# Changing a minibinder against a DUF6894 family protein

The target was a DUF6894 family protein from Hyphomicrobiales.

Target sequence: MSDTPHSQEDAFGLPPQPPSRRFYFDISDGEKLIVDDTGLELDGLQAAQDEAVRGLSEIAKDALPDGVRRDFIVEVRDEGGRKLLRASLSLTVEKL

Starting binder: SKRREEIKDEARRIRRRPGVTLRDLVEYLKTKPATPKQRRVIEEAEREVEKGESPQISYLFYMLAEAFADDVTVDEAIEWILKRKRQ

In silico complex, binder last:
Amino acid sequence: MSDTPHSQEDAFGLPPQPPSRRFYFDISDGEKLIVDDTGLELDGLQAAQDEAVRGLSEIAKDALPDGVRRDFIVEVRDEGGRKLLRASLSLTVEKL
Amino acid sequence: SKRREEIKDEARRIRRRPGVTLRDLVEYLKTKPATPKQRRVIEEAEREVEKGESPQISYLFYMLAEAFADDVTVDEAIEWILKRKRQ
């Protein structure tokens, strides 16, 4: 038997946690695209989707309607550069 | 445009610098006089720093670099940050 420790069980006797995956969030605000080279370690694609949506809402809130651009897009990539999903948020203001 | 690409390059230089975090950049920029627009970007970045993790870190580095592009240089920011960390 290998002398490798049972590091696959944590201190609470739970099964080992799978490795998290790193996702990259490229953001467009309609004028520019900022490619993410930092990334964020998350538990899977659903978590990455949730973070993309949360990030979009924060960016839209903080960007304020300057009248120039109101379309925000986040594209989520994996470490291999594969595009996994895209989330978008658009704001329209109409004077009546 | 050429200026936007320069700002992207500058933001990438600072965020890729080992030992430099978004919190460090925010701390530095808070030492500068700030317009209401610059202050808003600082506050946005502070909020994300308090969370610890964010999908918009690279975007926020860019937004800060753009907001202060005429007032500070990347080299000044990096120098200030690293000097404080050396103690």

All structures and effects described here were computed, not measured in experiments.

## R12→E + P55→F

In the starting binder, R12 grazed target D37, and loop residue P55 rested on target F25 and E51. The mutant was predicted to bind more weakly. F55 reached more target residues, including I27, L40 and V74, but glutamate near the acidic D37 may have offset any gain.

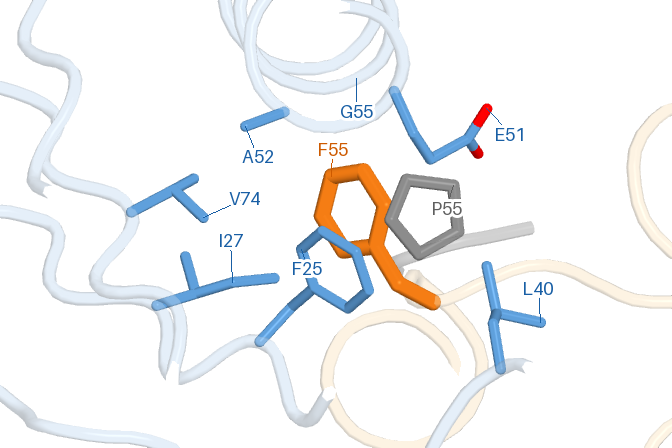
P55→F by target F25, I27, L40 and V74, with the old side chain gray, the new one orange and target residues blue. Here and below, any dashes link polar atoms that lie close in one sampled model; the description keeps to bonds found in a majority of the models.

## R4→Q + Q56→F

Binder R4, in helix 1, lay against target K32, and loop residue Q56 against target I59. Predicted affinity increased, and this became the parent sequence. Q4 made little contact, while F56 met target I27 and G55, suggesting that a ring suited this nonpolar patch better than an amide.

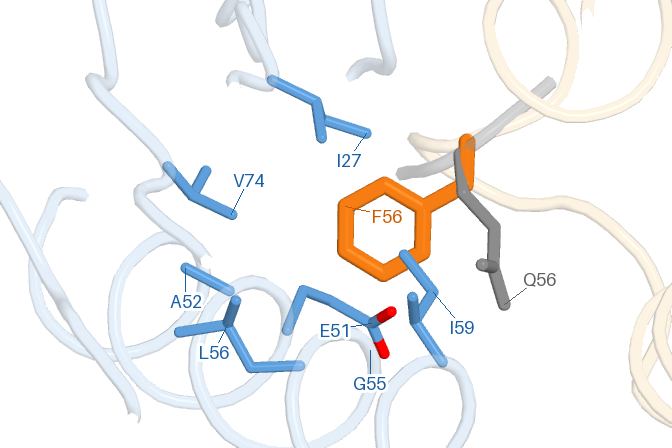
Q56→F among target I27, G55, L56, I59 and V74.

## Q4→K + S54→M + Y59→R

Binder Q4 brushed target E31 and K32, S54 brushed target L40, and Y59, in helix 4, covered target I27, I34 and I59. The combination was computed to be strongly unfavorable. No reliable bound structure emerged, though putting a charge on that hydrophobic surface was a plausible cause.

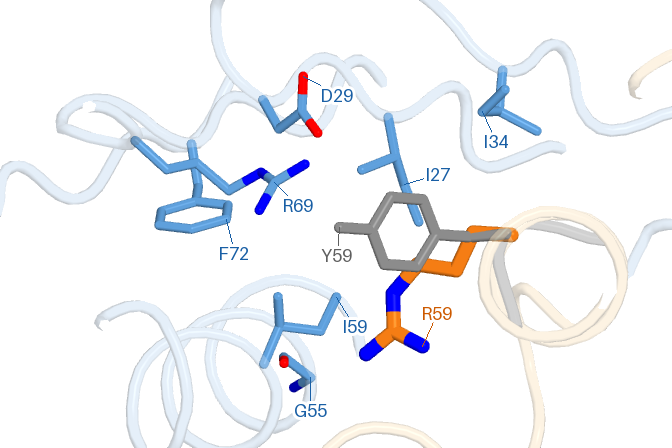
Y59→R superimposed on the parent's pose, near target I27, D29, I34 and I59.

## E44→R + E53→N + M63→E

Binder E44, in helix 3, skimmed target E58, I59 and D62. Binder E53 leaned on target L40, and M63 just reached target K32. This mutant was predicted to bind more tightly and became the parent sequence. N53 stayed on L40, while R44 and E63 formed salt bridges with target D62 and K32, respectively. Better charge matching may have helped, although E63 also sat near target D29.

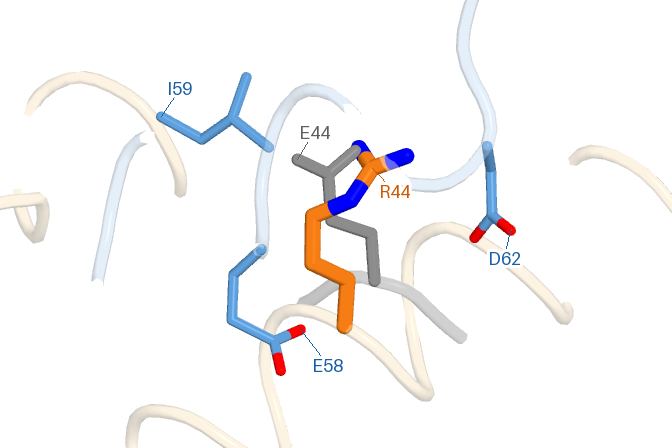
E44→R beside target E58, I59 and D62.

## S54→L + P55→V

In the binder's loop, S54 lightly touched target L40 and R54, and P55 contacted target F25, L40 and E51. The pair was computed to be favorable, and both changes were carried forward. The binder shifted, setting L54 on L40 and V55 on target F25, E51 and A52. Together they probably improved the hydrophobic fit.

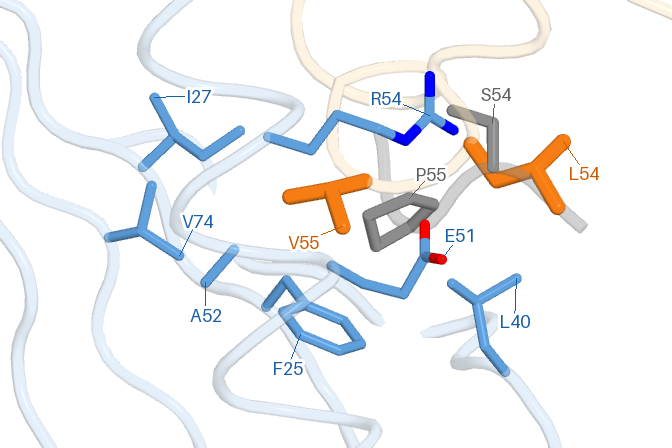
S54→L + P55→V near target F25, L40, E51 and A52.

## R15→L + L60→K

Binder R15 formed a salt bridge with target D37, while L60 grazed target I59. Predicted affinity decreased sharply. K60 paired with target D62, but L15 only brushed target T38. The new bridge apparently could not repay the loss of the old one and of several helix 3 contacts.

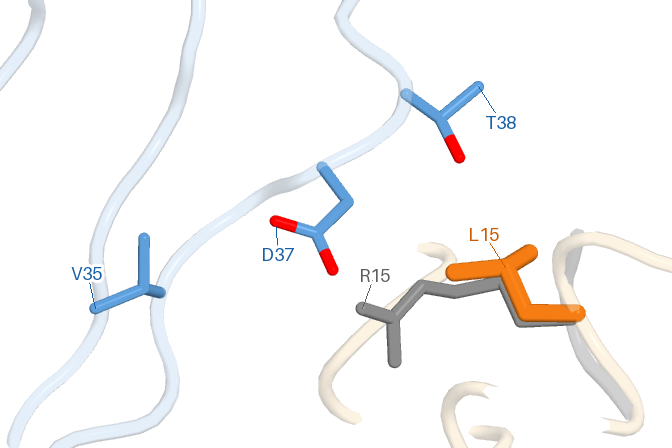
R15→L beside target V35, D37 and T38.

## K8→Q + E48→N

Binder K8 hydrogen-bonded to the backbone of target L33 and lay along I34. Binder E48 rested on target E58 and I59, near the like-charged D62. Predicted affinity was essentially unchanged, and the parent sequence stayed. Q8 kept both contacts, which seemingly needed no charge. N48 hydrogen-bonded to D62, perhaps balancing a lost bridge between binder K51 and target E58.

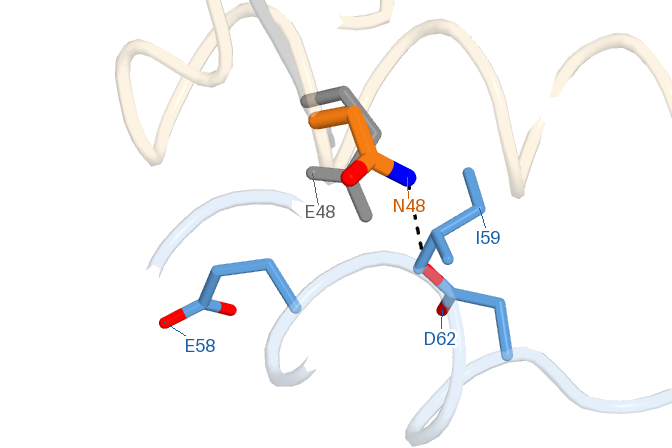
E48→N facing target E58, I59 and D62.

## V55→F + F56→M

Binder V55 sat on target F25, E51 and A52, and F56 by now nestled among target I27, G55, L56, I59, F72 and V74. The mutant was predicted to bind far more weakly. F55 retained F25 and E51, but M56 kept only I27 and I59. Flexible methionine probably filled the pocket poorly, and a ring next door did not compensate.

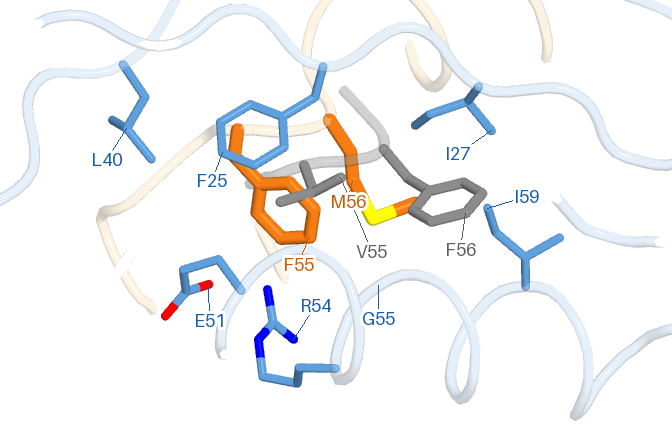
V55→F + F56→M with target F25, I27, E51 and I59.

## R16→F + L54→A + Y59→S

Binder R16 paired with target D37, and L54 covered target L40. Binder Y59 touched target I27, K32 and F72 and hydrogen-bonded to D29. These changes were computed to be highly unfavorable. The binder could not be placed reliably, possibly because a charge and two substantial packing groups disappeared together.

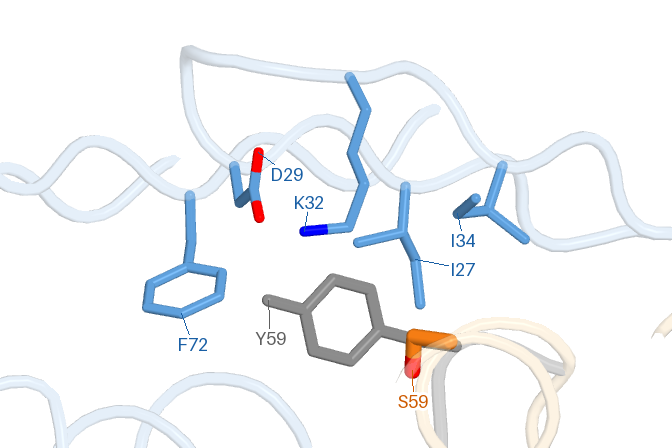
Y59→S superimposed on the parent's pose, near target I27, D29, K32 and F72.

## N53→H + L54→R + Y59→F

Binder N53 hydrogen-bonded to the backbone of target G55, L54 lay on target L40, and Y59 bonded to target D29. Predicted affinity decreased greatly. In a shifted pose, H53 bonded to target R54, the new arginine stayed on L40, and F59 met target I27, I34 and I59. Losing tyrosine's hydroxyl may have mattered, as may placing a charge against leucine.

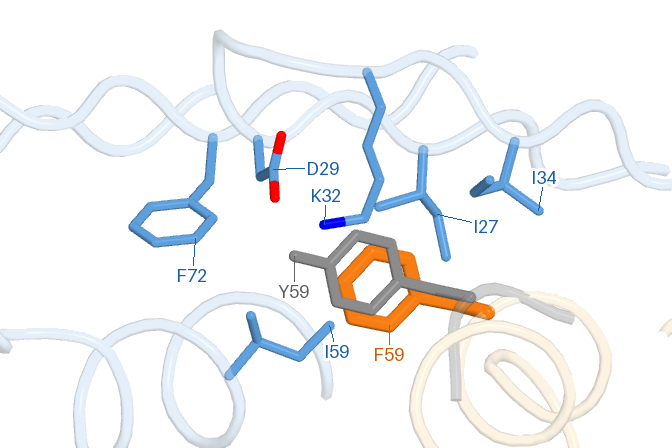
Y59→F among target I27, D29, I34 and I59.

## R16→S + K51→E + E63→R

Binder R16, K51 and E63 formed salt bridges with target D37, E58 and K32, respectively. The mutant was predicted to bind much more weakly. The binder moved, leaving S16 and R63 with glancing contacts and its E51 with nothing stable. Removing one complementary charge and reversing two likely explained the drop.

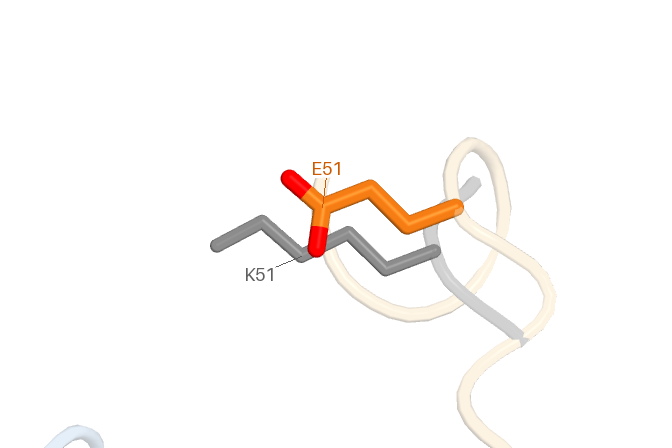
K51→E with the old binder superimposed on the new pose and no target residue near enough to draw.

## R12→Y + R44→Q + R47→A

Binder R12 and R47 bridged to target D37 and D62, respectively, while R44 now only skimmed target I59 and D62. The changes were computed to be roughly neutral and were not kept. Y12 still lay against D37, whereas Q44 and A47 made slight contact. The lost bridges appeared dispensable, perhaps because water competes well for surface charges.

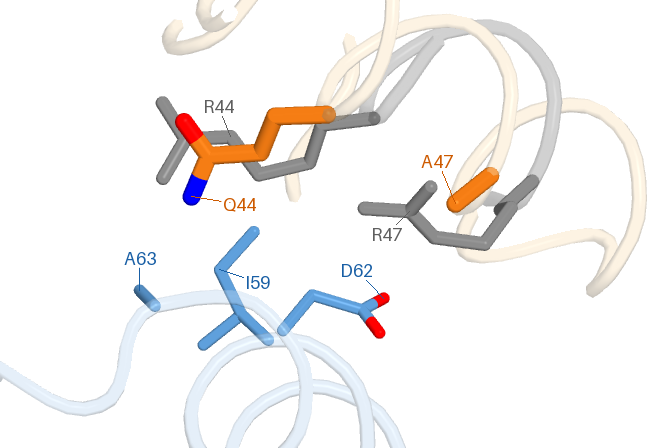
R44→Q + R47→A near target I59, D62 and A63.

## Q4→Y + R12→K + L54→M

Binder Q4 grazed target E31 and K32, R12 paired with target D37, and L54 rested on target L40. A large decrease in predicted affinity followed. M54 kept L40, but K12 scarcely reached D37. Y4 bonded to the backbone of target L33, while binder K8 lost its hold there, so the tyrosine may have displaced a useful contact.

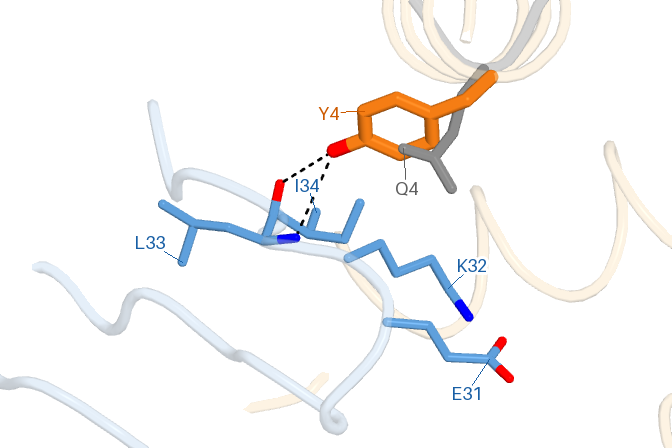
Q4→Y beside target E31, K32, L33 and I34.

## R15→H + E48→K + K51→H

Binder R15 paired with target D37, and E48 leaned on target E58 and I59. Binder K51 bridged to E58 and made a backbone hydrogen bond with target R54. The set was computed to be very unfavorable. K48 took over the E58 bridge, but neither histidine held a firm contact. Being shorter and mostly uncharged, they were probably poor substitutes.

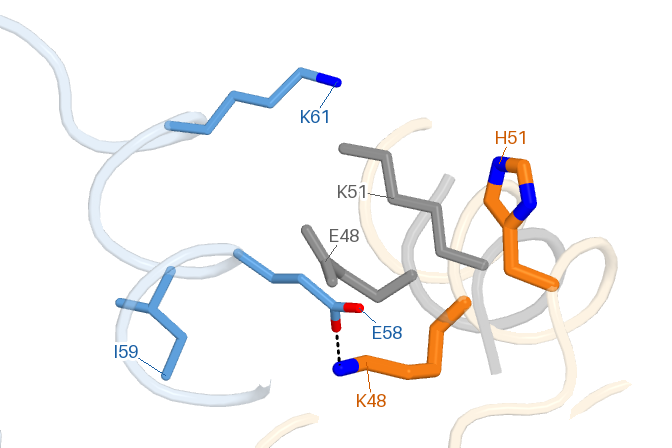
E48→K + K51→H near target E58, I59 and K61.

## F56→Y + S58→M

Binder F56 occupied the hydrophobic pocket, and S58 hydrogen-bonded to target D36. Predicted affinity decreased. The pose shifted, with M58 on target I27, I34 and D36, and Y56 hydrogen-bonded to target D62. The added hydroxyl may have drawn the ring out of the pocket toward a polar partner.

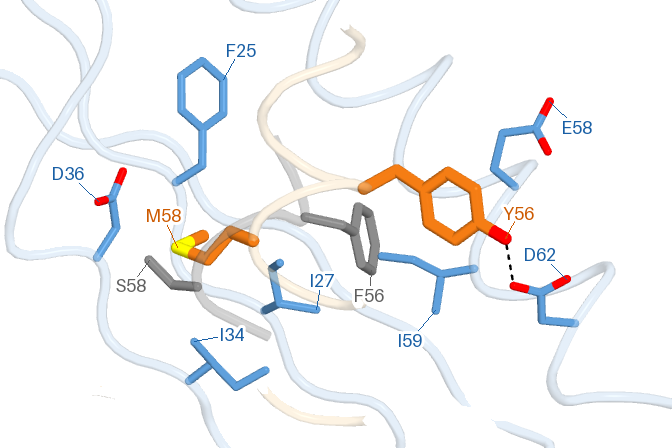
F56→Y + S58→M with target I27, I34, D36, I59 and D62.

## R12→H + L54→V + L60→Q

Binder R12 bridged to target D37, L54 covered target L40, and L60 brushed target I59. This mutant was predicted to bind far more weakly. H12 and V54 hardly reached their partners, and Q60 had no lasting contact. Since R12 had been replaced earlier without a net penalty, valine's shorter reach was a likelier cause, though Q60 could have contributed.

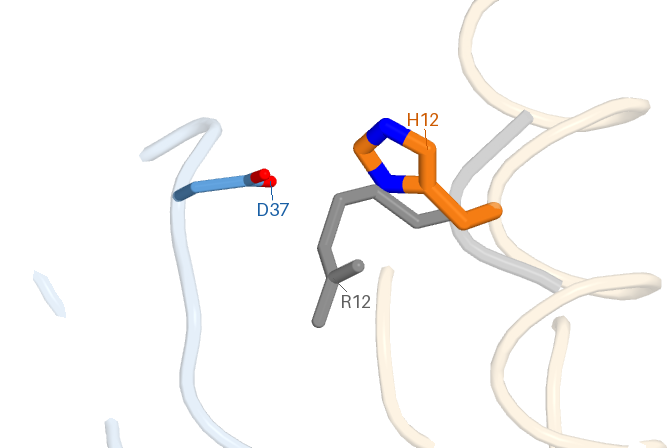
R12→H next to target D37.

## G52→R + V55→R + S58→A

Binder G52 made a backbone hydrogen bond with target R54, V55 sat against target F25, E51 and A52, and S58 bonded to target D36. Predicted affinity decreased steeply. Both hydrogen bonds vanished, and R55 left F25, bridging to target E51 beside the positive R54. That bridge was probably a poor trade for nonpolar packing.

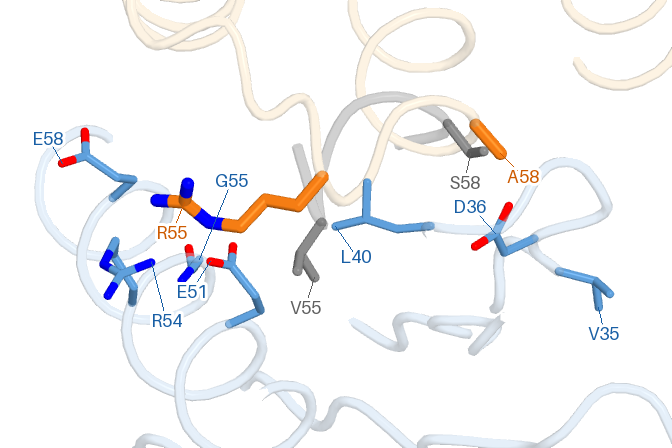
V55→R + S58→A near target D36, E51, R54 and G55.

## G52→A + F56→I

Binder G52 bonded through the backbone to target R54, while F56 reached into the pocket as far as target F72 and V74. The pair was computed to be strongly unfavorable. Binder A52 lost that bond, and I56 touched only target E58 and I59. Isoleucine may have fitted the pocket badly, or the loop may have needed glycine's flexibility.

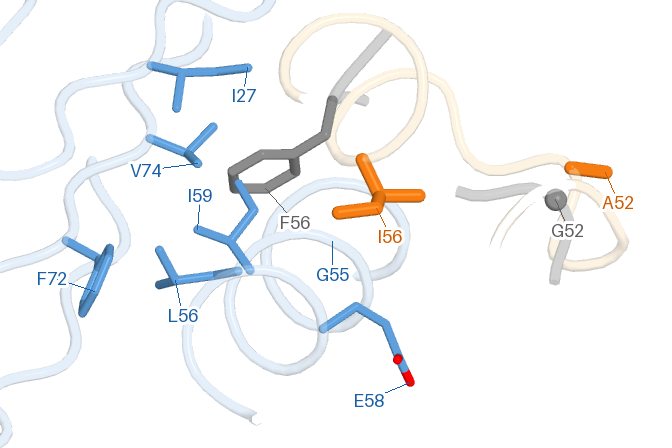
G52→A + F56→I with target I27, E58, I59, F72 and V74.

## R4→Q + E44→R + E53→N + S54→L + P55→V + Q56→F + M63→E

The best design combined these seven changes and was predicted to bind far more tightly than the starting binder, with a confidently modelled interface.

Final binder: SKRQEEIKDEARRIRRRPGVTLRDLVEYLKTKPATPKQRRVIERAEREVEKGNLVFISYLFYELAEAFADDVTVDEAIEWILKRKRQ

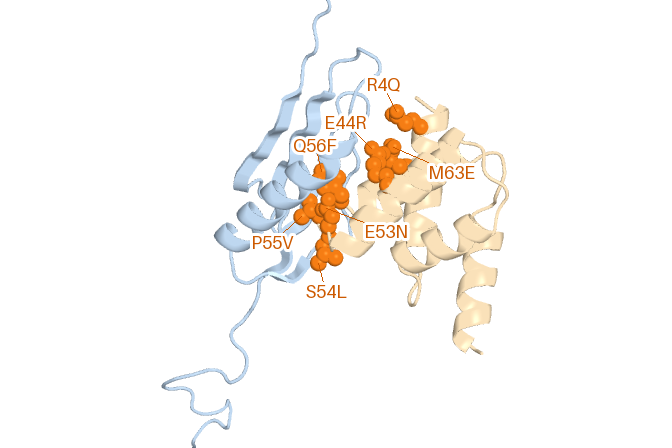
The final complex, with the target pale blue, the binder pale orange and the changed side chains as orange spheres.

## What the predictions favored

Every mutant combined changes, so preferences at single positions remained inferences. The predictions favored a hydrophobic binder loop: leucine at 54 on target L40, compact valine at 55 against target F25, and phenylalanine at 56 in the pocket lined by target I27, L56, I59, F72 and V74. Nearby, they favored keeping the hydrogen bonds of binder G52, N53, S58 and Y59.

Around that core, they favored complementary charges, with binder R15 facing target D37, K51 facing target E58, and E63 facing target K32. Binder positions 8, 44 and 47 appeared more tolerant.

The predictions went against mutants that replaced binder L54, F56 or Y59, put a bulky residue at 55, or removed the positive charge at 15 or 51, even when new salt bridges formed elsewhere.